# Reshaping a minibinder for a bacterial transcriptional repressor

The target is a transcriptional repressor from Alphaproteobacteria, or possibly one domain of it: MTSLTKNQEMVLGALSHAKAPMSAYAILDELRGEGFRAPPQVYRALEKLVAGGLVHRLESLNAFVACSHEDCHDTGLIAFAICEQCGLVSEFSDQAVSTRLTHWITDHQFTNTKTTIEIRGDCGTCSAA

The starting design is a 74-residue minibinder: DLLARARAVLRRLAPRAPPSKPINDAGNYLMLLEAPDEYYSAEERREFRRRLREAVREVEAEERRADRRARRRQ

A model of the two together, with the target as the first chain:
Amino acid sequence: MTSLTKNQEMVLGALSHAKAPMSAYAILDELRGEGFRAPPQVYRALEKLVAGGLVHRLESLNAFVACSHEDCHDTGLIAFAICEQCGLVSEFSDQAVSTRLTHWITDHQFTNTKTTIEIRGDCGTCSAA
Amino acid sequence: DLLARARAVLRRLAPRAPPSKPINDAGNYLMLLEAPDEYYSAEERREFRRRLREAVREVEAEERRADRRARRRQ
């Protein structure tokens, strides 16, 4: 794994300290005092961080989260549960789910280019309130 | 006018606002439109304005729905 650029470190830092997913706008806004002025600086950093597995894009929100290390070595698909009240994101993978989806794809001769698994709802804490 | 409307909407929503794709889209397109001119063409900026307008309208619609729910609880 190559070392991160300064811009990549700052973007990853912002995401790692966030309590909820951040949009590219929110990231740029937070980092303006650090020399970020233009959208390409943020998007280039995010592109590299996503490609490197350190950041995940949440498609249903068009926002980003720092990767949880517990699931980074998984050979299965990564799934996310997103609390719509507080923004808590739970990252997980499950081999049975990955296997089942692969079987469907194979059985239908589907050419799979992208799979996104996102669950939206309320976390246990917000549901109890 | 559109950019001012978008800034007002985003400022009005607190940092703890629930996660919402329309809010995130509005912020992202506003950011693109406020970038220096050398980064994006006139045609790209026209598309960004269209998408920003759509996102802002959806955010405002969500606010109206939330206001109606709050009134029913009272």
């Amino acid at each position: 794994m190559t070392s991160l650029t300064k811009n990549q470190e700052m973007v990853l830092g912002a995401l790692s300290h966030a309590k909820a997913p951040m949009s590219a706008y929110a990231i740029l806004d937070e980092l303006r005092g650090e020399g970020f002025r233009a959208p390409p600086q943020v998007y280039r950093a995010l592109e590299k961080l996503v490609a490197g597995g350190l950041v995940h894009r949440l498609e249903s929100l068009n926002a980003f989260v720092a990767c949880s290390h517990e699931d980074c070595h998984d050979t299965g698909l990564i799934a996310f549960a997103i609390c719509e009240q507080c923004g808590l994101v739970s990252e997980f993978s499950d081999q049975a789910v990955s296997t089942r989806l692969t079987h469907w794809i194979t059985d239908h001769q589907f050419t799979n280019t992208k799979t996104t698994i996102e669950i939206r709802g309320d976390c246990g804490t917000c549901s109890a309130a | 006018d559109l950019l001012a409307r978008a800034r007002a909407v985003l400022r009005r929503l607190a940092p703890r606002a629930p996660p919402s794709k329309p809010i995130n889209d509005a912020g992202n397109y506003l950011m693109l439109l406020e970038a220096p001119d050398e980064y994006y063409s006139a045609e790209e900026r026209r598309e960004f304005r269209r998408r920003l307008r759509e996102a802002v309208r959806e955010v405002e619609a969500e606010e109206r729905r939330a206001d109606r729910r709050a009134r029913r609880r009272q």

The site on the target includes helical residues Ala24, Tyr25, Leu28, Pro39, Pro40 and Tyr43, strand residues Asn62 and Ala63, and loops bearing Pro21, Ser23, Ser60, Leu61 and Glu84. The binder meets it mainly with its second helix and the flanking loops.

All structures and binding effects here come from computed models, and none is measured. Each variant is built on, and compared with, the best design so far, called the baseline.

## 1. Met31 to Lys, Tyr39 to Trp

The binder's Met31, in the second helix, nestles among the target's Ala24, Tyr25, Leu28, Pro39 and Tyr43. Its loop residue Tyr39 rests on the target's Ala38 and Pro40.

Predicted affinity falls sharply, and the model finds no reliable binding arrangement. Lysine would bring a charge into a largely nonpolar patch, a plausible cost, though the bulkier tryptophan may contribute.

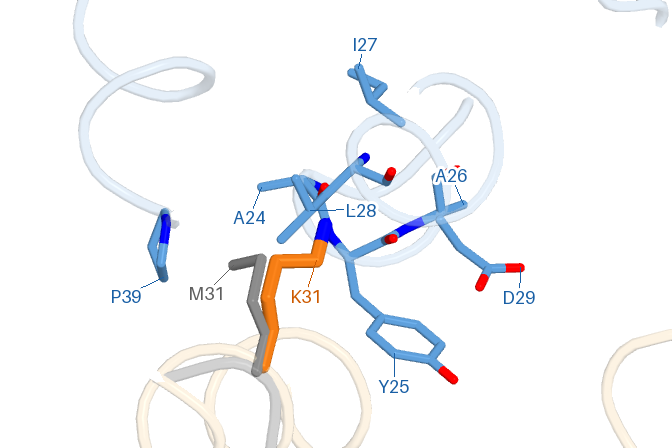
Met31 to Lys, overlaid on the earlier design's pose near the target's Tyr25, Leu28 and Pro39, with the old side chain gray, the new one orange and target residues blue. Here and below, any dashes link polar atoms that lie close in one sampled model; some don't hold up in repeat predictions, and the text doesn't count them.

## 2. Lys21 to His, Ala35 to Asp

The binder's Lys21, early in the second helix, lies along the target's Ser60, Leu61 and Asn62. Ala35, in the loop after that helix, touches the target's Pro39.

The pair is predicted to weaken binding greatly, leaving the binder's placement uncertain. Histidine lacks lysine's flexible reach, and aspartate would set a charge against a nonpolar ring. Either could be responsible.

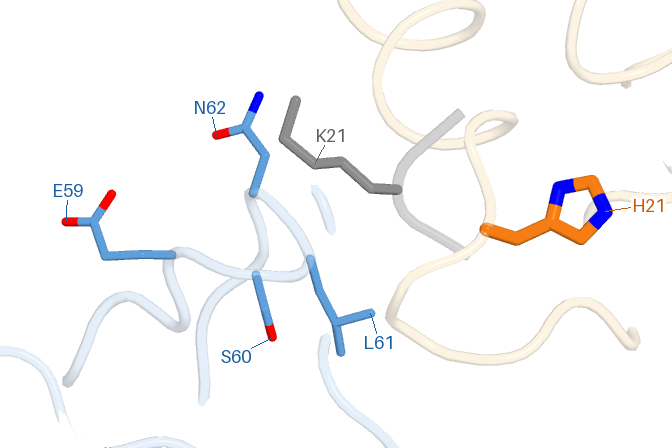
Lys21 to His, overlaid on the earlier design's pose beside the target's Ser60, Leu61 and Asn62.

## 3. Lys21 to Val, Met31 to Arg

These replacements alter the binder's contacts with both the target's Ser60 loop and its Leu28 patch.

The variant is predicted to destabilize the complex severely, and no convincing pose emerges. Valine may be too short to follow the loop, while arginine again brings charge to the nonpolar patch.

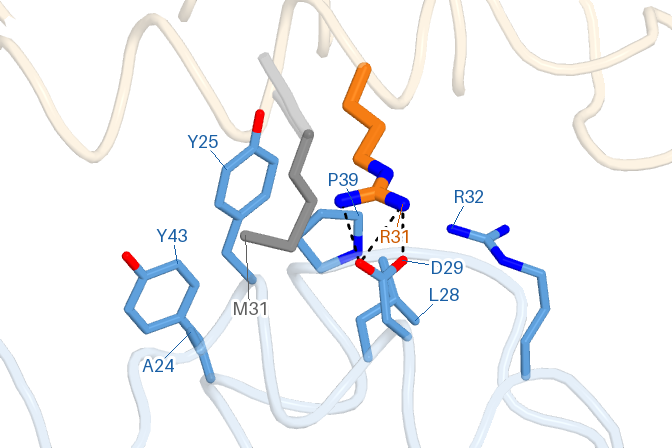
Met31 to Arg near the target's Tyr25, Leu28, Pro39 and Tyr43.

## 4. Gly27 to Arg, Leu32 to Tyr

Both positions are in the binder's second helix. Gly27 only grazes the target's Tyr25, while Leu32 leans on the target's Pro39.

Predicted affinity is far lower, with no dependable docking geometry. Both side chains grow, so crowding is possible, but there are no trustworthy contacts to confirm it.

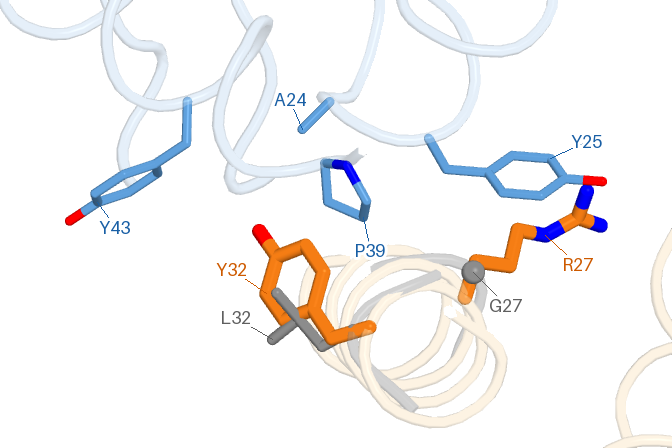
Leu32 to Tyr and Gly27 to Arg near the target's Tyr25, Pro39 and Tyr43.

## 5. Asn28 to Asp, Glu54 to Arg

The binder's Asn28, midway along the second helix, hydrogen bonds to the backbone of the target's Ala24 and Tyr25. Glu54, in the third helix, has no lasting target contact.

These replacements are predicted to strengthen binding, and both enter the baseline. Asp28 keeps the Tyr25 backbone bond and trades Ala24 for the target's Asn62. A carboxylate is a good acceptor for backbone NH groups near the start of a helix, which may explain the gain. Arg54 stays off the interface, though an indirect effect is possible.

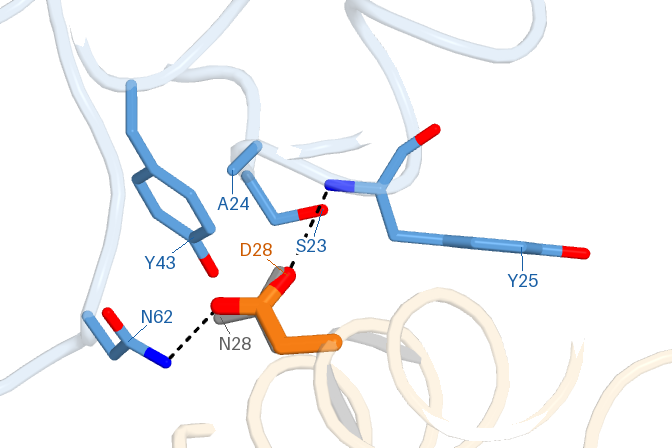
Asn28 to Asp among the target's Ala24, Tyr25 and Asn62.

## 6. Asp28 to Asn, Tyr39 to Trp

The binder's Asp28 links the target's Tyr25 backbone and Asn62, while its Tyr39 covers the target's Ala38 and Pro40.

Predicted affinity decreases steeply. Asn28 returns to its original backbone bonds and loses Asn62, and the binder's Pro19 leaves the target's Glu84. Trp39 keeps tyrosine's partners. Losing the carboxylate probably hurts, but tryptophan may carry a cost that the contacts do not reveal.

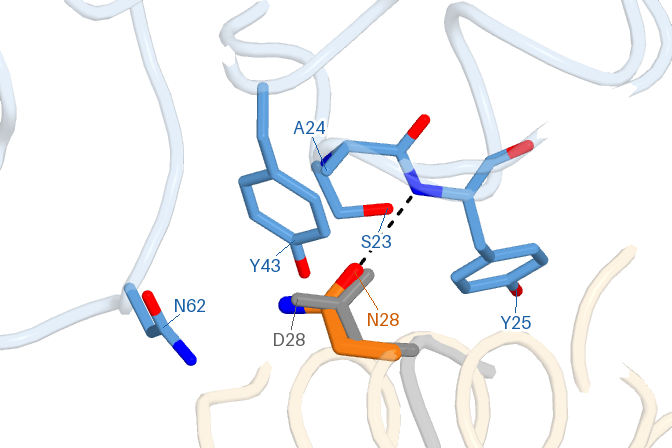
Asp28 to Asn beside the target's Ala24, Tyr25 and Asn62.

## 7. Gly27 to His, Ala61 to Arg

The binder's Gly27 has no side chain to offer the nearby target Tyr25. Its Ala61, in the third helix, makes no consistent target contact.

This variant is predicted to boost binding and becomes the baseline. His27 now rests against Tyr25, although the binder's Pro19 loses the target's Leu61. The added ring contact is the likeliest benefit, and replacing glycine may also steady the helix. Arg61 stays clear of the target, and its share is unknown.

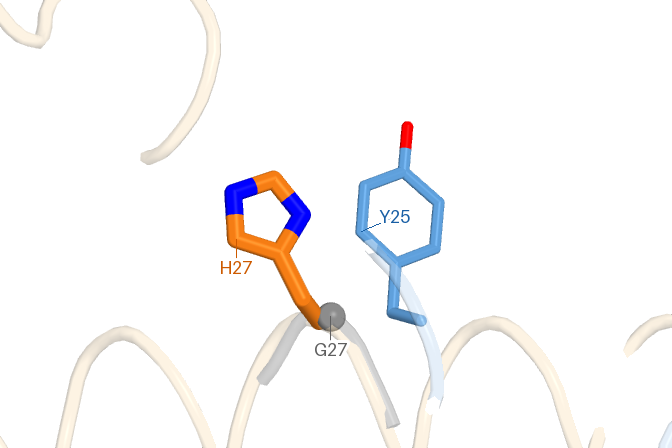
Gly27 to His next to the target's Tyr25.

## 8. Pro18 to Lys, Met31 to Arg

The binder's Pro18, in the loop before the second helix, brushes the target's Glu84 and Gln85. Met31 still fills the patch around the target's Leu28.

The combination is predicted to diminish binding drastically, and the model cannot place the binder with confidence. Lysine might have paired with Glu84, but any such benefit is outweighed. Charge at position 31 is again the main suspect.

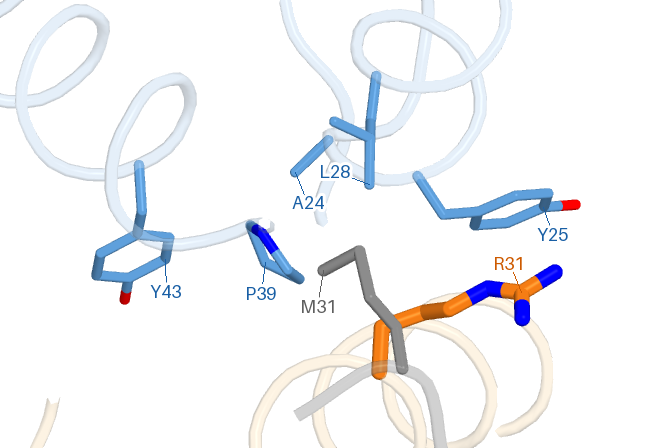
Met31 to Arg facing the target's Ala24, Tyr25, Leu28, Pro39 and Tyr43.

## 9. Lys21 to Ala, Asp28 to Glu

The binder's Lys21 runs along the target's Ser60, Leu61 and Asn62, and its Asp28 bonds to the target's Tyr25 backbone and Asn62.

Predicted affinity is much lower, and the pose is unresolved. Alanine removes most of the packing surface. Glutamate keeps the charge but extends it by one carbon, perhaps overshooting the backbone.

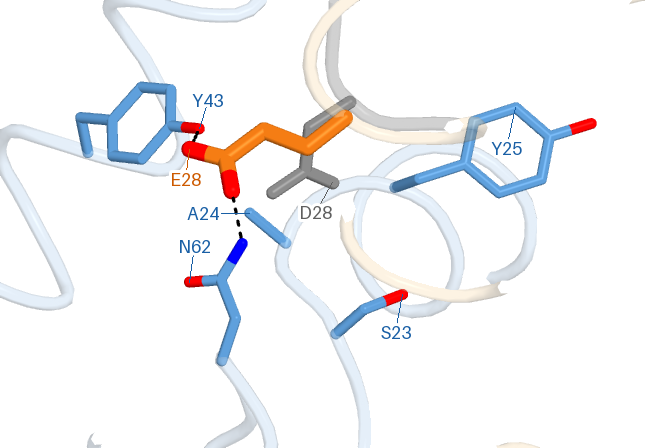
Asp28 to Glu near the target's Ala24, Tyr25, Tyr43 and Asn62.

## 10. Lys21 to Phe, Met31 to Arg

Here the binder's flexible contact with the target's Ser60 loop becomes aromatic, and its contact with the Leu28 patch becomes charged.

The changes are predicted to weaken binding severely, with no credible arrangement of the chains. Arg31 has now fared this way with three different companion replacements, so the result says little about phenylalanine itself.

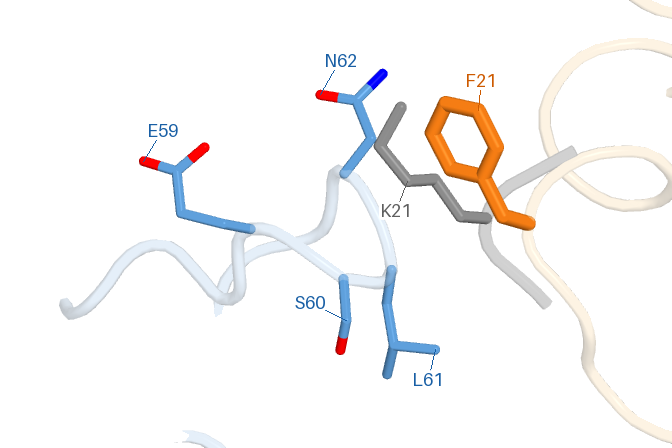
Lys21 to Phe alongside the target's Ser60, Leu61 and Asn62.

## 11. Pro19 to Gln, Glu62 to Met

The binder's loop residue Pro19 touches the target's Glu84. Its Glu62, in the third helix, has no regular partner on the target.

Predicted affinity increases, and both replacements are carried forward. Gln19 hydrogen bonds to the backbone of the target's Pro21, while the binder's Pro18 takes over the Glu84 contact. The loop thus gains a bond that proline cannot donate, a likely advantage. Met62 makes no steady target contact but could help indirectly.

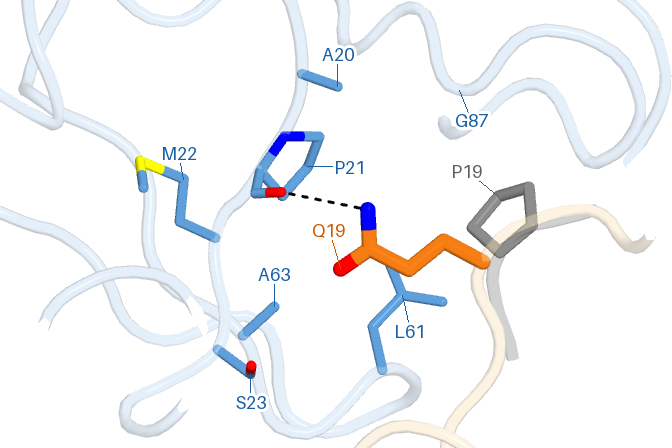
Pro19 to Gln near the target's Pro21, Ser23 and Leu61.

## 12. Asn24 to Asp, Tyr39 to His

The binder's Asn24, in the second helix, sits against the target's Ser23 and hydrogen bonds to its Leu61 backbone. The binder's Tyr39 lies over the target's Ala38 and Pro40.

The variant is predicted to destabilize the complex greatly, and no pose is well supported. If Asn24 donates to a backbone carbonyl, aspartate cannot stand in for it. Histidine also offers the proline a smaller, more polar ring.

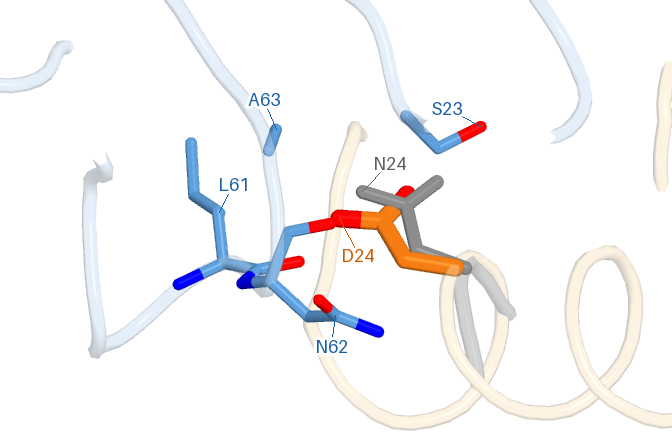
Asn24 to Asp, overlaid on the earlier design's pose near the target's Ser23, Leu61 and Asn62.

## 13. Asp25 to Gln, Asp28 to Glu

Both binder aspartates hydrogen bond to the target's Asn62 from the second helix, and Asp28 also holds the target's Tyr25 backbone.

Predicted affinity drops a long way. Gln25 touches Asn62 without bonding to it. Glu28 bonds to the target's Tyr43 and Asn62 but misses the backbone, and the binder's Pro18 loses the target's Glu84. This network appears to need short side chains.

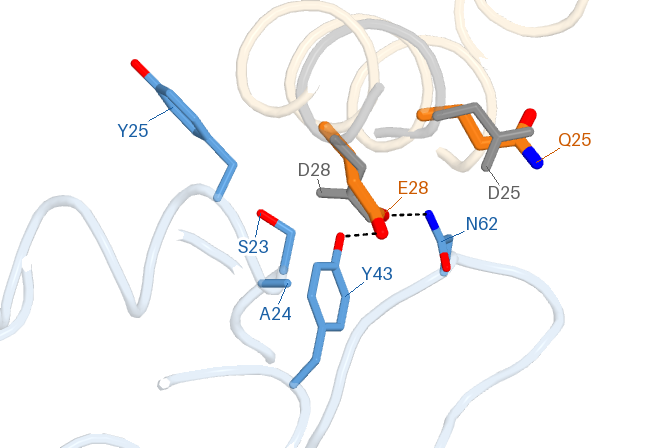
Asp28 to Glu and Asp25 to Gln around the target's Tyr25, Tyr43 and Asn62.

## 14. Gln19 to Pro, His27 to Arg

The binder's Gln19 bonds to the target's Pro21 backbone, and its His27 lies against the target's Tyr25.

Predicted affinity is lower. Pro19 gives up the hydrogen bond and touches the target's Gly87, while the binder's Pro18 picks up the target's Gln85. Arg27 still contacts Tyr25. The missing bond is a plausible cause, though arginine may also fit less well than histidine.

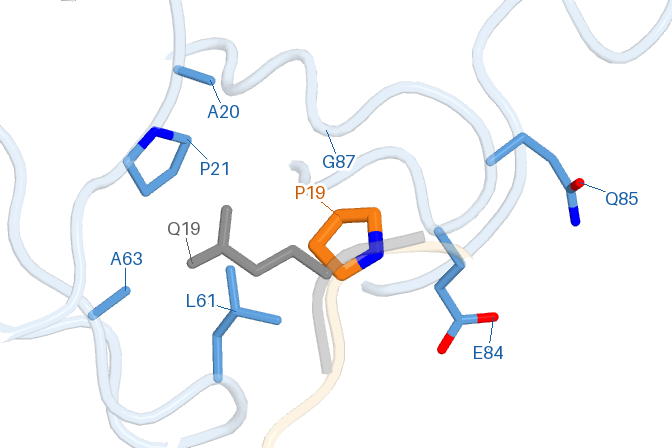
Gln19 to Pro near the target's Pro21, Glu84, Gln85 and Gly87.

## 15. Lys21 to Arg, Leu32 to His

In this baseline, the binder's Lys21 contacts the target's Ser60 and Leu61, and its Leu32 contacts the target's Pro39 and Tyr43.

The pair is predicted to diminish binding substantially. Arg21 gains the target's Asn62 and a bond to its Glu59 backbone, but approaches the like-charged target Arg57. His32 keeps leucine's partners. The binder's Asp28 swaps both its hydrogen bonds for one to Tyr43, and its Met31 loses Tyr43. Repulsion and a disturbed core probably outweigh the additions.

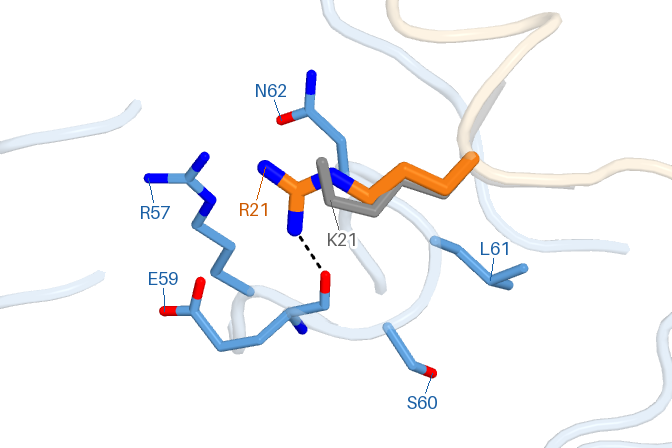
Lys21 to Arg beside the target's Arg57, Glu59, Ser60 and Leu61.

## 16. Lys21 to Gln, Leu32 to Ile

The binder's Lys21 spans the target's Ser60 and Leu61, while its Leu32 sits on the target's Pro39 and Tyr43.

These replacements are predicted to weaken binding. Gln21 retains only Leu61, and Ile32 keeps both partners. Glutamine's shorter reach may be the cost, or isoleucine's branching may suit the helix less well.

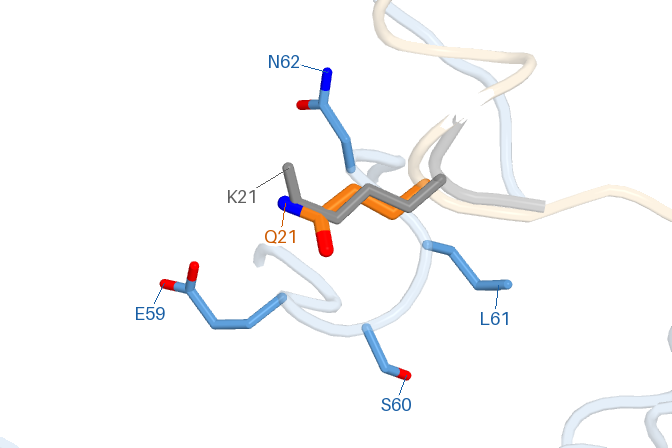
Lys21 to Gln next to the target's Ser60 and Leu61.

## 17. Gln19 to Ala, Asp28 to Asn

The binder's Gln19 bonds to the target's Pro21 backbone, and its Asp28 to the target's Tyr25 backbone and Asn62.

Predicted affinity decreases. Ala19 merely skims the target's Leu61, Asn28 keeps only the Tyr25 bond, and the binder's Leu32 slips off the target's Tyr43. The lost hydrogen bonds probably matter, though their effects cannot be separated.

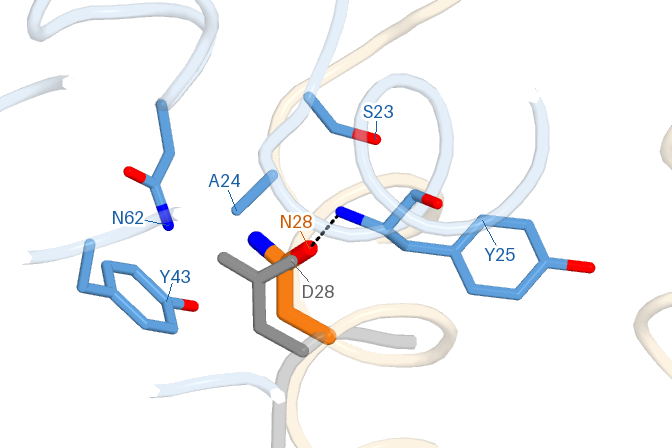
Asp28 to Asn near the target's Tyr25, Tyr43 and Asn62.

## 18. Gln19 to Ile, Met31 to Leu

The binder's Gln19 holds the target's Pro21 backbone, and its Met31 reaches the target's Ala24, Tyr25, Leu28, Pro39 and Tyr43.

Predicted affinity is far lower. Ile19 exchanges the hydrogen bond for contact with the target's Leu61, and the binder's Pro18 leaves the target's Glu84. Leu31 touches only Leu28 and Pro39. Being nonpolar seems insufficient here, as methionine's long, unbranched chain covers more of the patch.

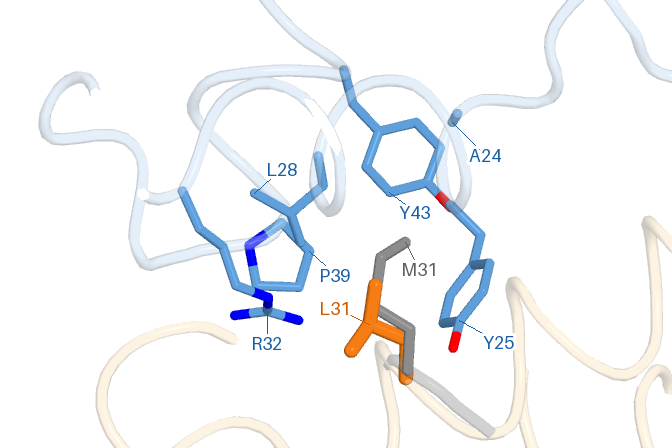
Met31 to Leu among the target's Ala24, Tyr25, Leu28, Pro39 and Tyr43.

## What this target wants

The best design overall is variant 11: DLLARARAVLRRLAPRAPQSKPINDAHDYLMLLEAPDEYYSAEERREFRRRLRRAVREVERMERRADRRARRRQ

It carries Gln19, His27, Asp28, Arg54, Arg61 and Met62. Its predicted affinity is far higher than the starting design's, and its interface is modelled with confidence.

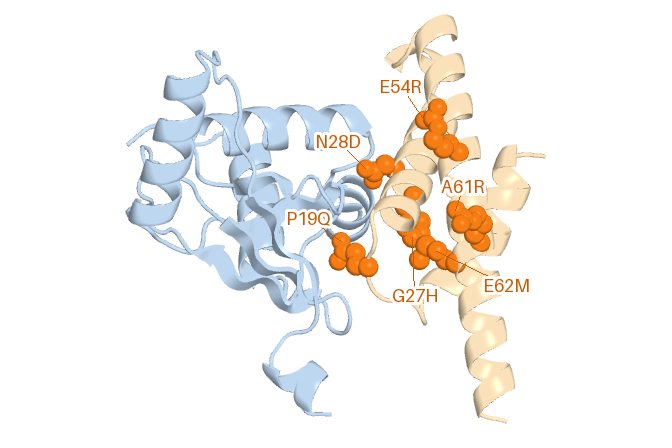
The final complex, with the target pale blue, the binder pale orange and side chains that differ from the start shown as orange spheres.

Because replacements came in pairs, preferences at single positions are inferences. The predictions favor a nonpolar core, with the binder's Met31 in the target's Leu28 patch and its Leu32, Ala35, Tyr39 and Tyr40 covering the target's Pro39 and Pro40 region. Beside this core, they favor histidine at binder position 27 against the target's Tyr25.

They also favor precisely sized polar residues. The binder's Asp25 and Asp28 engage the target's Asn62, with Asp28 also bonding to the target's Tyr25 backbone. The binder's Asn24 and Gln19 bond to the target's backbone at Leu61 and Pro21, respectively, and its Lys21 follows the target's Ser60 loop.

The predictions argue against charge or branching at binder position 31, longer side chains at 25 and 28, and losing the hydrogen bond donors at 19 and 24. No variant replacing the binder's Lys21, Leu32 or Tyr39 improves predicted binding, and arginine at 21 risks repulsion from the target's Arg57.